# Side chain recognition in a minibinder for tubulin-specific chaperone A

The target was tubulin-specific chaperone A from *Poecilia reticulata*.

Target sequence: GVHSSSTVMAEPRIRQIKIKTGIVKRYFMEVLQESRMMVPDCRRRLSVAHADLLQLLESEADLVESEEYKEARKVLDSVKLEG

Starting minibinder: QRISAEEFLRRFAALKRAISELSPEEVRRRLFELLDAGNASLDARIAELVASDSPEAIREAEALGAYRVRRDMEMIRSVMEALARREAARRARQ

Predicted complex (target, then binder):
Amino acid sequence: GVHSSSTVMAEPRIRQIKIKTGIVKRYFMEVLQESRMMVPDCRRRLSVAHADLLQLLESEADLVESEEYKEARKVLDSVKLEG
Amino acid sequence: QRISAEEFLRRFAALKRAISELSPEEVRRRLFELLDAGNASLDARIAELVASDSPEAIREAEALGAYRVRRDMEMIRSVMEALARREAARRARQ
Repeated sequence: GVHSSSTVMAEPRIRQIKIKTGIVKRYFMEVLQESRMMVPDCRRRLSVAHADLLQLLESEADLVESEEYKEARKVLDSVKLEG
Repeated sequence: QRISAEEFLRRFAALKRAISELSPEEVRRRLFELLDAGNASLDARIAELVASDSPEAIREAEALGAYRVRRDMEMIRSVMEALARREAARRARQ
């Protein structure tokens, strides 16, 4: 059978994973750079972005073999959420 | 909730004007609600751009992702500085 239709639809989903991964990485860098007073608020924004990316990956499980999905998972695993 | 950039900025300015009248907790609550609404609008724009098959649109989507984070931090910082100035002024009157 022909399975090419998933490839066409996958590129926008792949791009979205890449962008949300970048957002999580940027919030994490802000947490590392901010003053003690700002850190709780930065962590809150990071937590929201982390949850959003995680939810996206759960909805896009057919993309698990893509490099962008693997990178996103690595980023999610490496970012520790401490309350 | 999708709001225009213009409405977002009006709401932020209004929040800053109200800082002297609200508890710090209420200020932060309203700030995060506003940032969430603004980020939902940016995320919708990003989704439109990534659906395009254009390298220029993808670069714009990436730039909006970075801007999303910078705007959050700038506005949180601006509000925290205003709250700190309010507290300092209150203590100077004591």

All structures here were computed, and every verdict on binding came from a predicted interface rather than a measurement.

## Step 1: Asp72 to Phe

Asp72, in the binder's third helix, lay against the target's Tyr27, hydrogen-bonded to it and formed a salt bridge with the target's Arg45. Its mutation to Phe was computed to be highly unfavorable. No reliable binding mode emerged, probably because a phenyl ring could replace neither the hydrogen bond nor the charge. The starting design was kept.

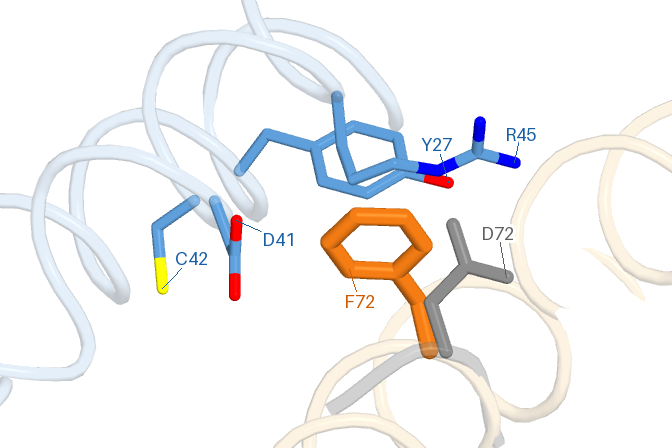
Asp72 to Phe, overlaid on the earlier design's pose near the target's Tyr27 and Arg45, with the old side chain gray, the new one orange and target residues blue. In every panel, a dashed line is a polar contact in that particular model; the description keeps to bonds found in a majority of the models.

## Step 2: Arg77 to Gln

Farther along that helix, Arg77 paired with the target's Glu34 and rested against its Met38. With Gln here, the design ranked about the same and was not adopted. Gln77 hydrogen-bonded to the target's Arg36 instead, while the binder's Ser52 lost a backbone hydrogen bond to the target's Arg15. The salt bridge to Glu34 thus seemed replaceable.

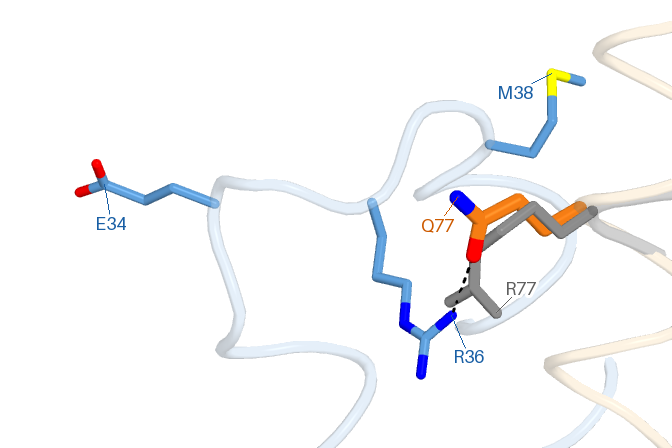
Arg77 to Gln, with the target's Glu34, Arg36 and Met38.

## Step 3: Val69 to Tyr

Val69 of the third helix nestled among the target's Ile23, Arg26 and Tyr27. Tyr in its place was predicted to diminish binding sharply and was rejected. The model could not place the binder with confidence, suggesting that a site suited to a compact hydrophobic group had no room for a much larger one.

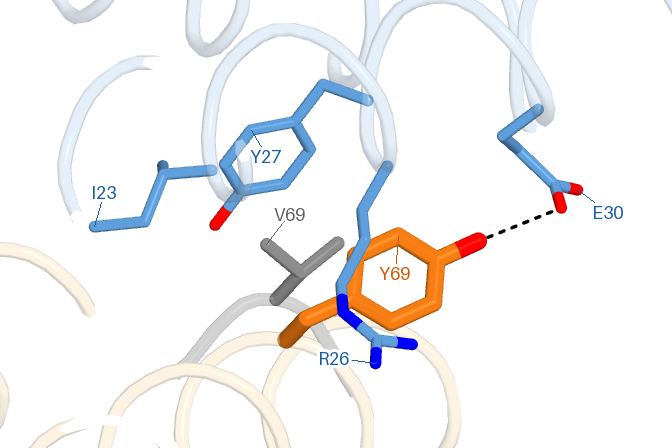
Val69 to Tyr, with the target's Ile23, Arg26, Tyr27 and Glu30.

## Step 4: Val50 to Met

In the binder's second helix, Val50 touched the target's Arg15 and made a backbone hydrogen bond to it. The Met variant ranked worse and was dropped. Met50 kept both interactions, and the binder's Leu35 even gained contact with the target's Arg45, so the contacts did not explain the decline.

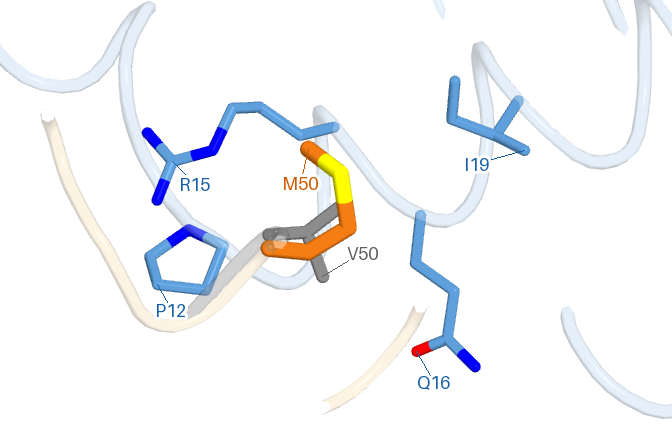
Val50 to Met, with the target's Pro12, Arg15, Gln16 and Ile19.

## Step 5: Asp43 to Lys

Asp43, also in the second helix, only grazed the target's Lys20. Reversing its charge with Lys was computed to be strongly unfavorable, and Asp stayed. The variant had no dependable docked structure. An acid near Lys20 may have mattered more than its slight contact implied, since charges act over a distance.

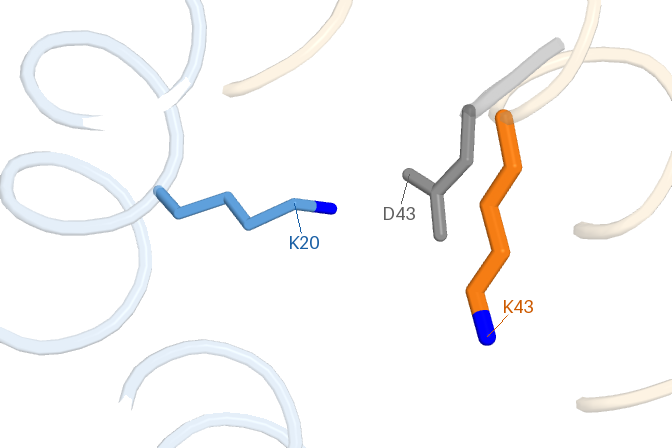
Asp43 to Lys, with the target's Lys20.

## Step 6: Asp72 to Leu

This mutation put Leu in place of the binder's Asp72, the partner of the target's Tyr27 and Arg45. It ranked far worse than the starting design and was discarded. The binder's position became uncertain. Leu is nearer to Asp in shape than Phe is, which pointed to the missing carboxylate more than to bulk.

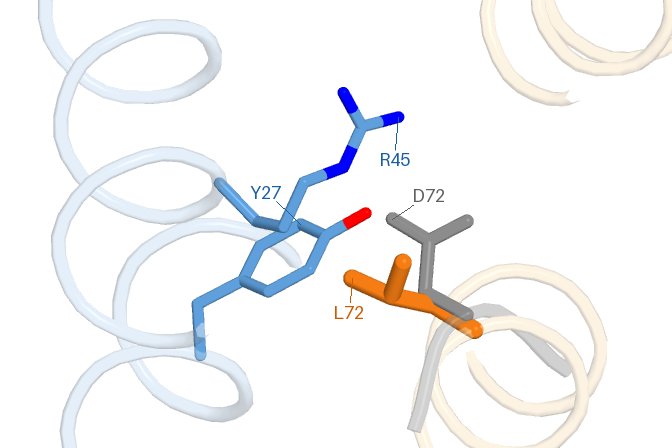
Asp72 to Leu, overlaid on the earlier design's pose, with the target's Tyr27 and Arg45.

## Step 7: Arg68 to Gln

From the third helix, Arg68 ran alongside the target's Ile23 and hydrogen-bonded to its Tyr27. A large drop in binding was predicted for Gln, so Arg was retained. No trustworthy complex was obtained. Gln can form hydrogen bonds too, but being shorter and neutral, it may have been unable to serve both target residues.

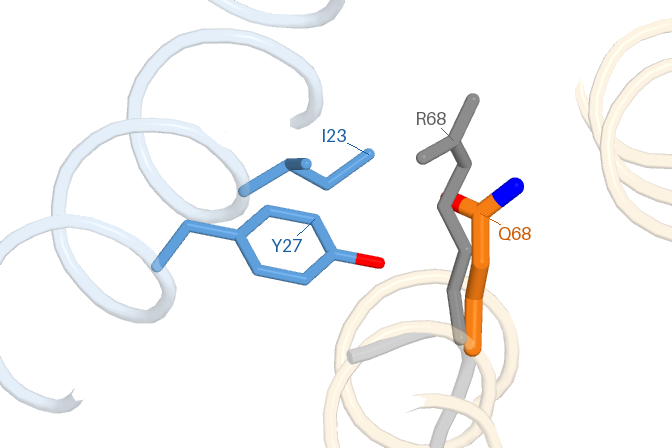
Arg68 to Gln, with the target's Ile23 and Tyr27.

## Step 8: Asp72 to Pro

The binder's Asp72, linking the target's Tyr27 and Arg45, was next mutated to Pro. The change was computed to be very unfavorable and was not kept. Again the binding mode was unresolved. Like Phe and Leu, Pro removed the carboxylate, and its lack of a backbone NH may also have disturbed the helix.

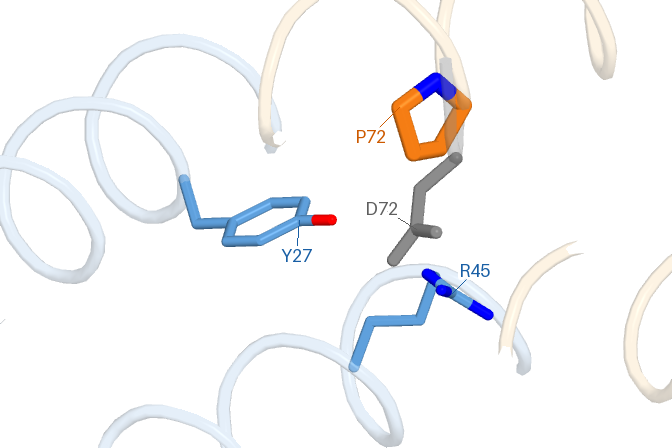
Asp72 to Pro, with the target's Tyr27 and Arg45.

## Step 9: Glu62 to Arg

Glu62, early in the third helix, formed a salt bridge with the target's Lys18 and leaned against its Ile19. The design with Arg here ranked much worse and was set aside. It found no convincing position on the target, plausibly because an acid suited to the neighborhood of Lys18 had given way to a like charge.

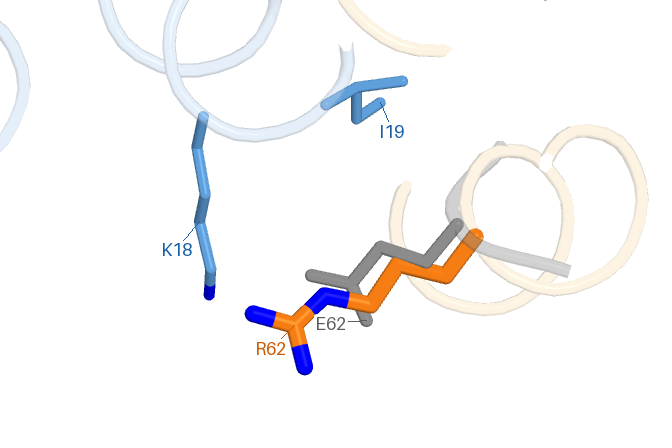
Glu62 to Arg, overlaid on the earlier design's pose, with the target's Lys18 and Ile19.

## Step 10: Gly65 to Tyr

Gly65 of the third helix made only glancing contact with the target's Ile23 and Arg26. Introducing Tyr was predicted to diminish binding greatly, and Gly remained. The complex could not be modelled reliably. Having no side chain probably let the helix approach the target closely, whereas a ring would have wedged them apart.

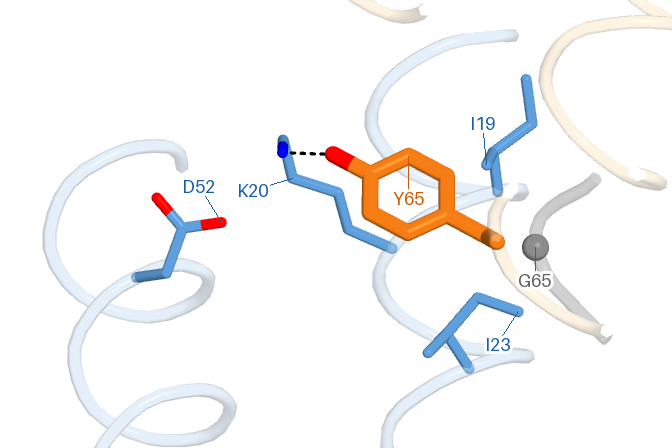
Gly65 to Tyr, with the target's Ile19, Lys20, Ile23 and Asp52.

## Step 11: Glu62 to Val

Val was tried in place of the binder's Glu62, which contacted the target's Lys18 and Ile19. This mutation was computed to be highly unfavorable and was rejected. No credible arrangement of the two proteins resulted. Val introduced no repelling charge, so losing the acid itself was the simplest explanation for both variants here.

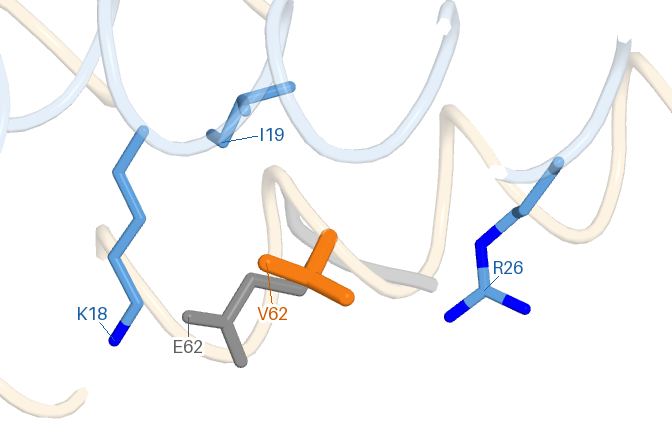
Glu62 to Val, overlaid on the earlier design's pose, with the target's Lys18, Ile19 and Arg26.

## Step 12: Asp43 to Tyr

The binder's Asp43, in light contact with the target's Lys20, was mutated to Tyr. The variant ranked far worse, leaving the starting sequence as the best design so far. Its placement on the target was unreliable. Both Lys and Tyr removed a negative charge and added size, and either effect could have been responsible.

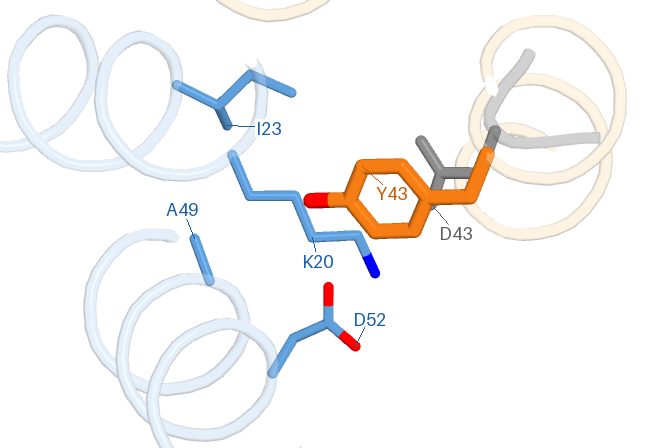
Asp43 to Tyr, with the target's Lys20, Ile23, Ala49 and Asp52.

## Step 13: Val69 to Arg

Arg replaced the binder's Val69 amid the target's Ile23, Arg26 and Tyr27. Predicted binding diminished steeply, and the mutation was dropped. The model gave no well-defined complex. As with Tyr, the side chain was probably too large, and it also brought positive charge close to Arg26.

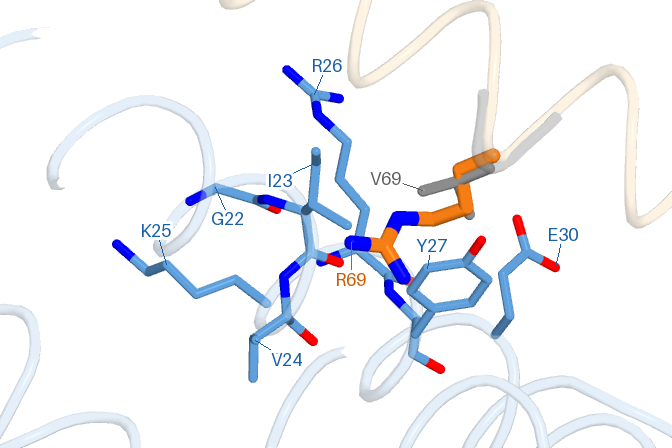
Val69 to Arg, overlaid on the earlier design's pose, with target residues including Ile23, Arg26, Tyr27 and Glu30.

## Step 14: Met80 to His

Met80, late in the third helix, just brushed the target's Met38 and Asp41. Mutating it to His was computed to be roughly neutral, so Met stayed. His80 settled against Met38 and hydrogen-bonded to Asp41, but these closer contacts brought no evident net gain.

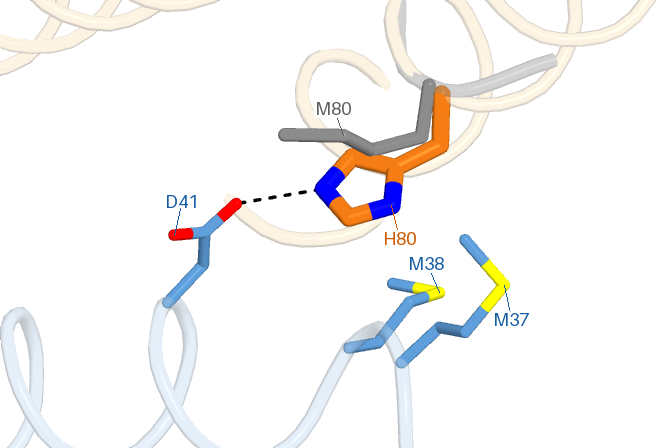
Met80 to His, with the target's Met37, Met38 and Asp41.

## Step 15: Met80 to Asn

The same binder residue, Met80, loosely adjoining the target's Met38 and Asp41, was changed to Asn. This mutation was predicted to boost binding and gave the new best design so far. Asn80 hydrogen-bonded to Asp41. Since His had done so without benefit, the smaller amide may have supplied the bond with better geometry or less crowding.

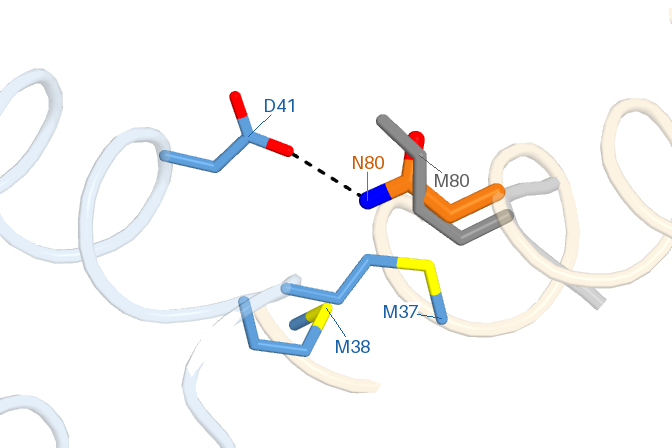
Met80 to Asn, with the target's Met37, Met38 and Asp41.

## Step 16: Ile46 to Asp

In the Asn80 design, Ile46 of the second helix sat against the target's Ile19. Asp here left the ranking essentially unchanged and was not carried forward. Asp46 hardly reached Ile19, and other contacts shifted. The binder's Leu35 met the target's Arg45, its Asn39 hydrogen-bonded to Tyr27, and its Asp43 formed a salt bridge with Lys20. Meanwhile, the binder's Arg68 lost its hydrogen bond to Tyr27, and its Val69 parted from Ile23. Gains and losses apparently cancelled.

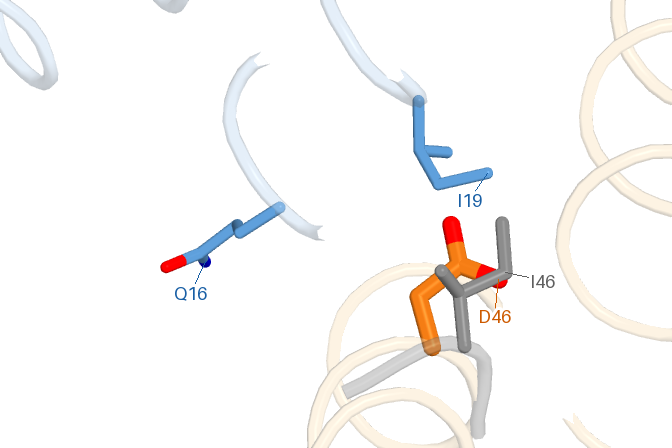
Ile46 to Asp, with the target's Gln16 and Ile19.

## Step 17: Asn80 to Ala

The binder's Asn80, hydrogen-bonded to the target's Asp41, was trimmed to Ala. The result ranked far worse than the best design so far, and Asn was kept. Ala80 made no lasting contact with the target, supporting the inference that this position benefited from a well-fitted polar group and not from small size alone.

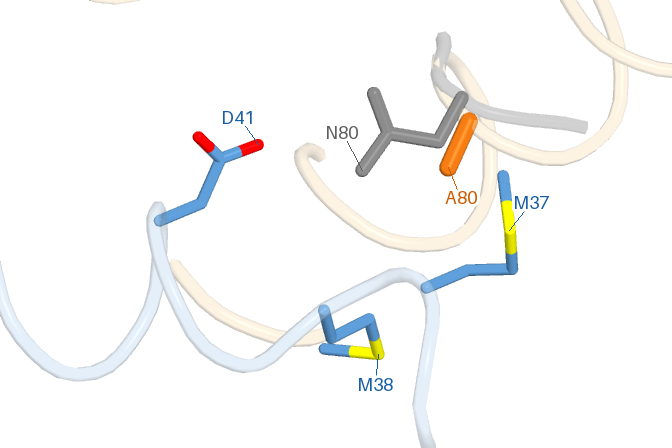
Asn80 to Ala, with the target's Met37, Met38 and Asp41.

## Step 18: Phe32 to His

Phe32, in the second helix, lay across the target's Asp41, Arg44 and Arg45. Its mutation to His was computed to be favorable and joined Asn80 in the best design so far. His32 preserved that packing and added hydrogen bonds to Asp41 and Arg45, while the binder's Leu35 came into contact with Arg45. An imidazole likely suited this charged patch because it combines a flat ring with nitrogens that donate and accept hydrogen bonds.

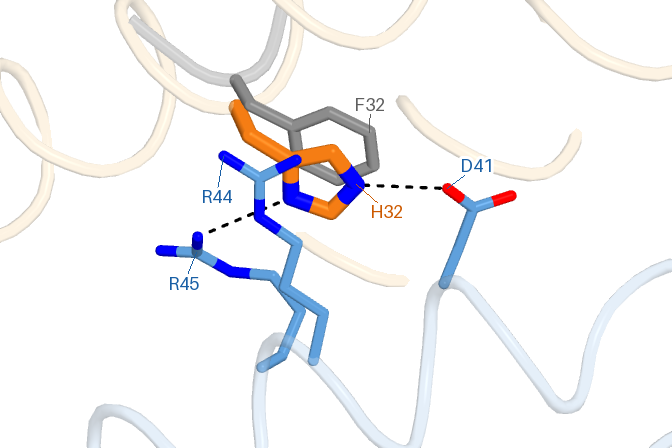
Phe32 to His, with the target's Asp41, Arg44 and Arg45.

## Step 19: Leu35 to Tyr

Leu35, one helical turn from His32, now rested on the target's Arg45. Tyr at this position was predicted to diminish binding severely and was not adopted. Tyr35 still touched Arg45, but the binder's His32 lost both its hydrogen bond and its packing with that residue. The binder's Arg68 also came near the target's like-charged Lys20. The larger ring seemed to hold its own contact at its neighbor's expense.

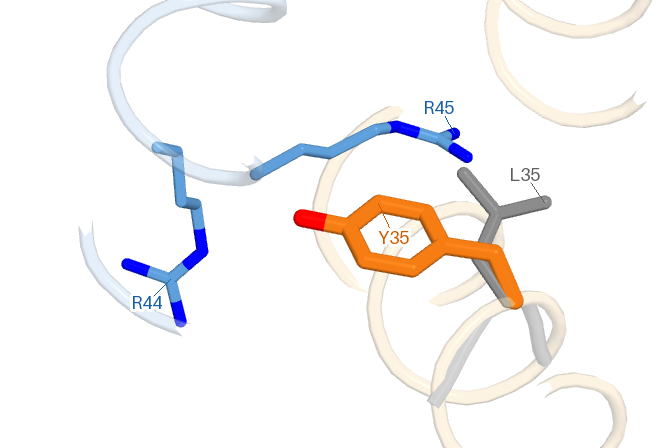
Leu35 to Tyr, with the target's Arg44 and Arg45.

## The final design

The best design overall carried two mutations, Met80 to Asn and Phe32 to His. It ranked far better than the starting design, and its interface was predicted with confidence.

Final sequence: QRISAEEFLRRFAALKRAISELSPEEVRRRLHELLDAGNASLDARIAELVASDSPEAIREAEALGAYRVRRDMEMIRSVNEALARREAARRARQ

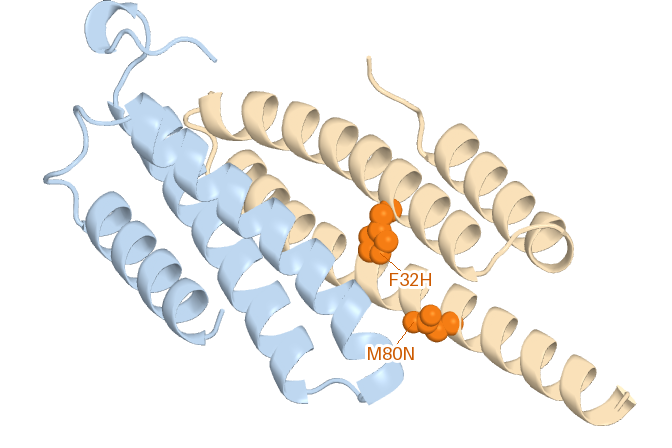
The whole final complex, with the target pale blue, the binder pale orange and the side chains that differ from the start as orange spheres.

## What the target wants from a binder

The predictions favored well-fitted polar groups around the target's Asp41 and Arg45. Binder position 32 did better with a hydrogen-bonding ring, and position 80 did best with a compact amide. Asp72, joining the target's Arg45 and Tyr27, tolerated none of the nonpolar replacements tried. The binder's Arg28 and Asp36 added salt bridges to Asp41 and Arg45, respectively, and its Met73 and Ile76 supplied packing nearby, though these four were never varied.

Around the target's Ile23, Arg26 and Tyr27, the predictions favored a close fit, with Gly at binder position 65, a small hydrophobic Val at 69 and a long Arg at 68. Acids were preferred at binder positions 43 and 62, near the target's Lys20 and Lys18, although only Asp43 showed a salt bridge in the final model. Beside the target's Arg15, Val was preferred to Met at binder position 50. Binder positions 46 and 77 each accepted the one substitution tried.

The changes to avoid, by these predictions, were removing the acids at binder positions 43, 62 and 72, adding bulk at 35, 65 or 69, shortening Arg68, and stripping the polar group from position 80.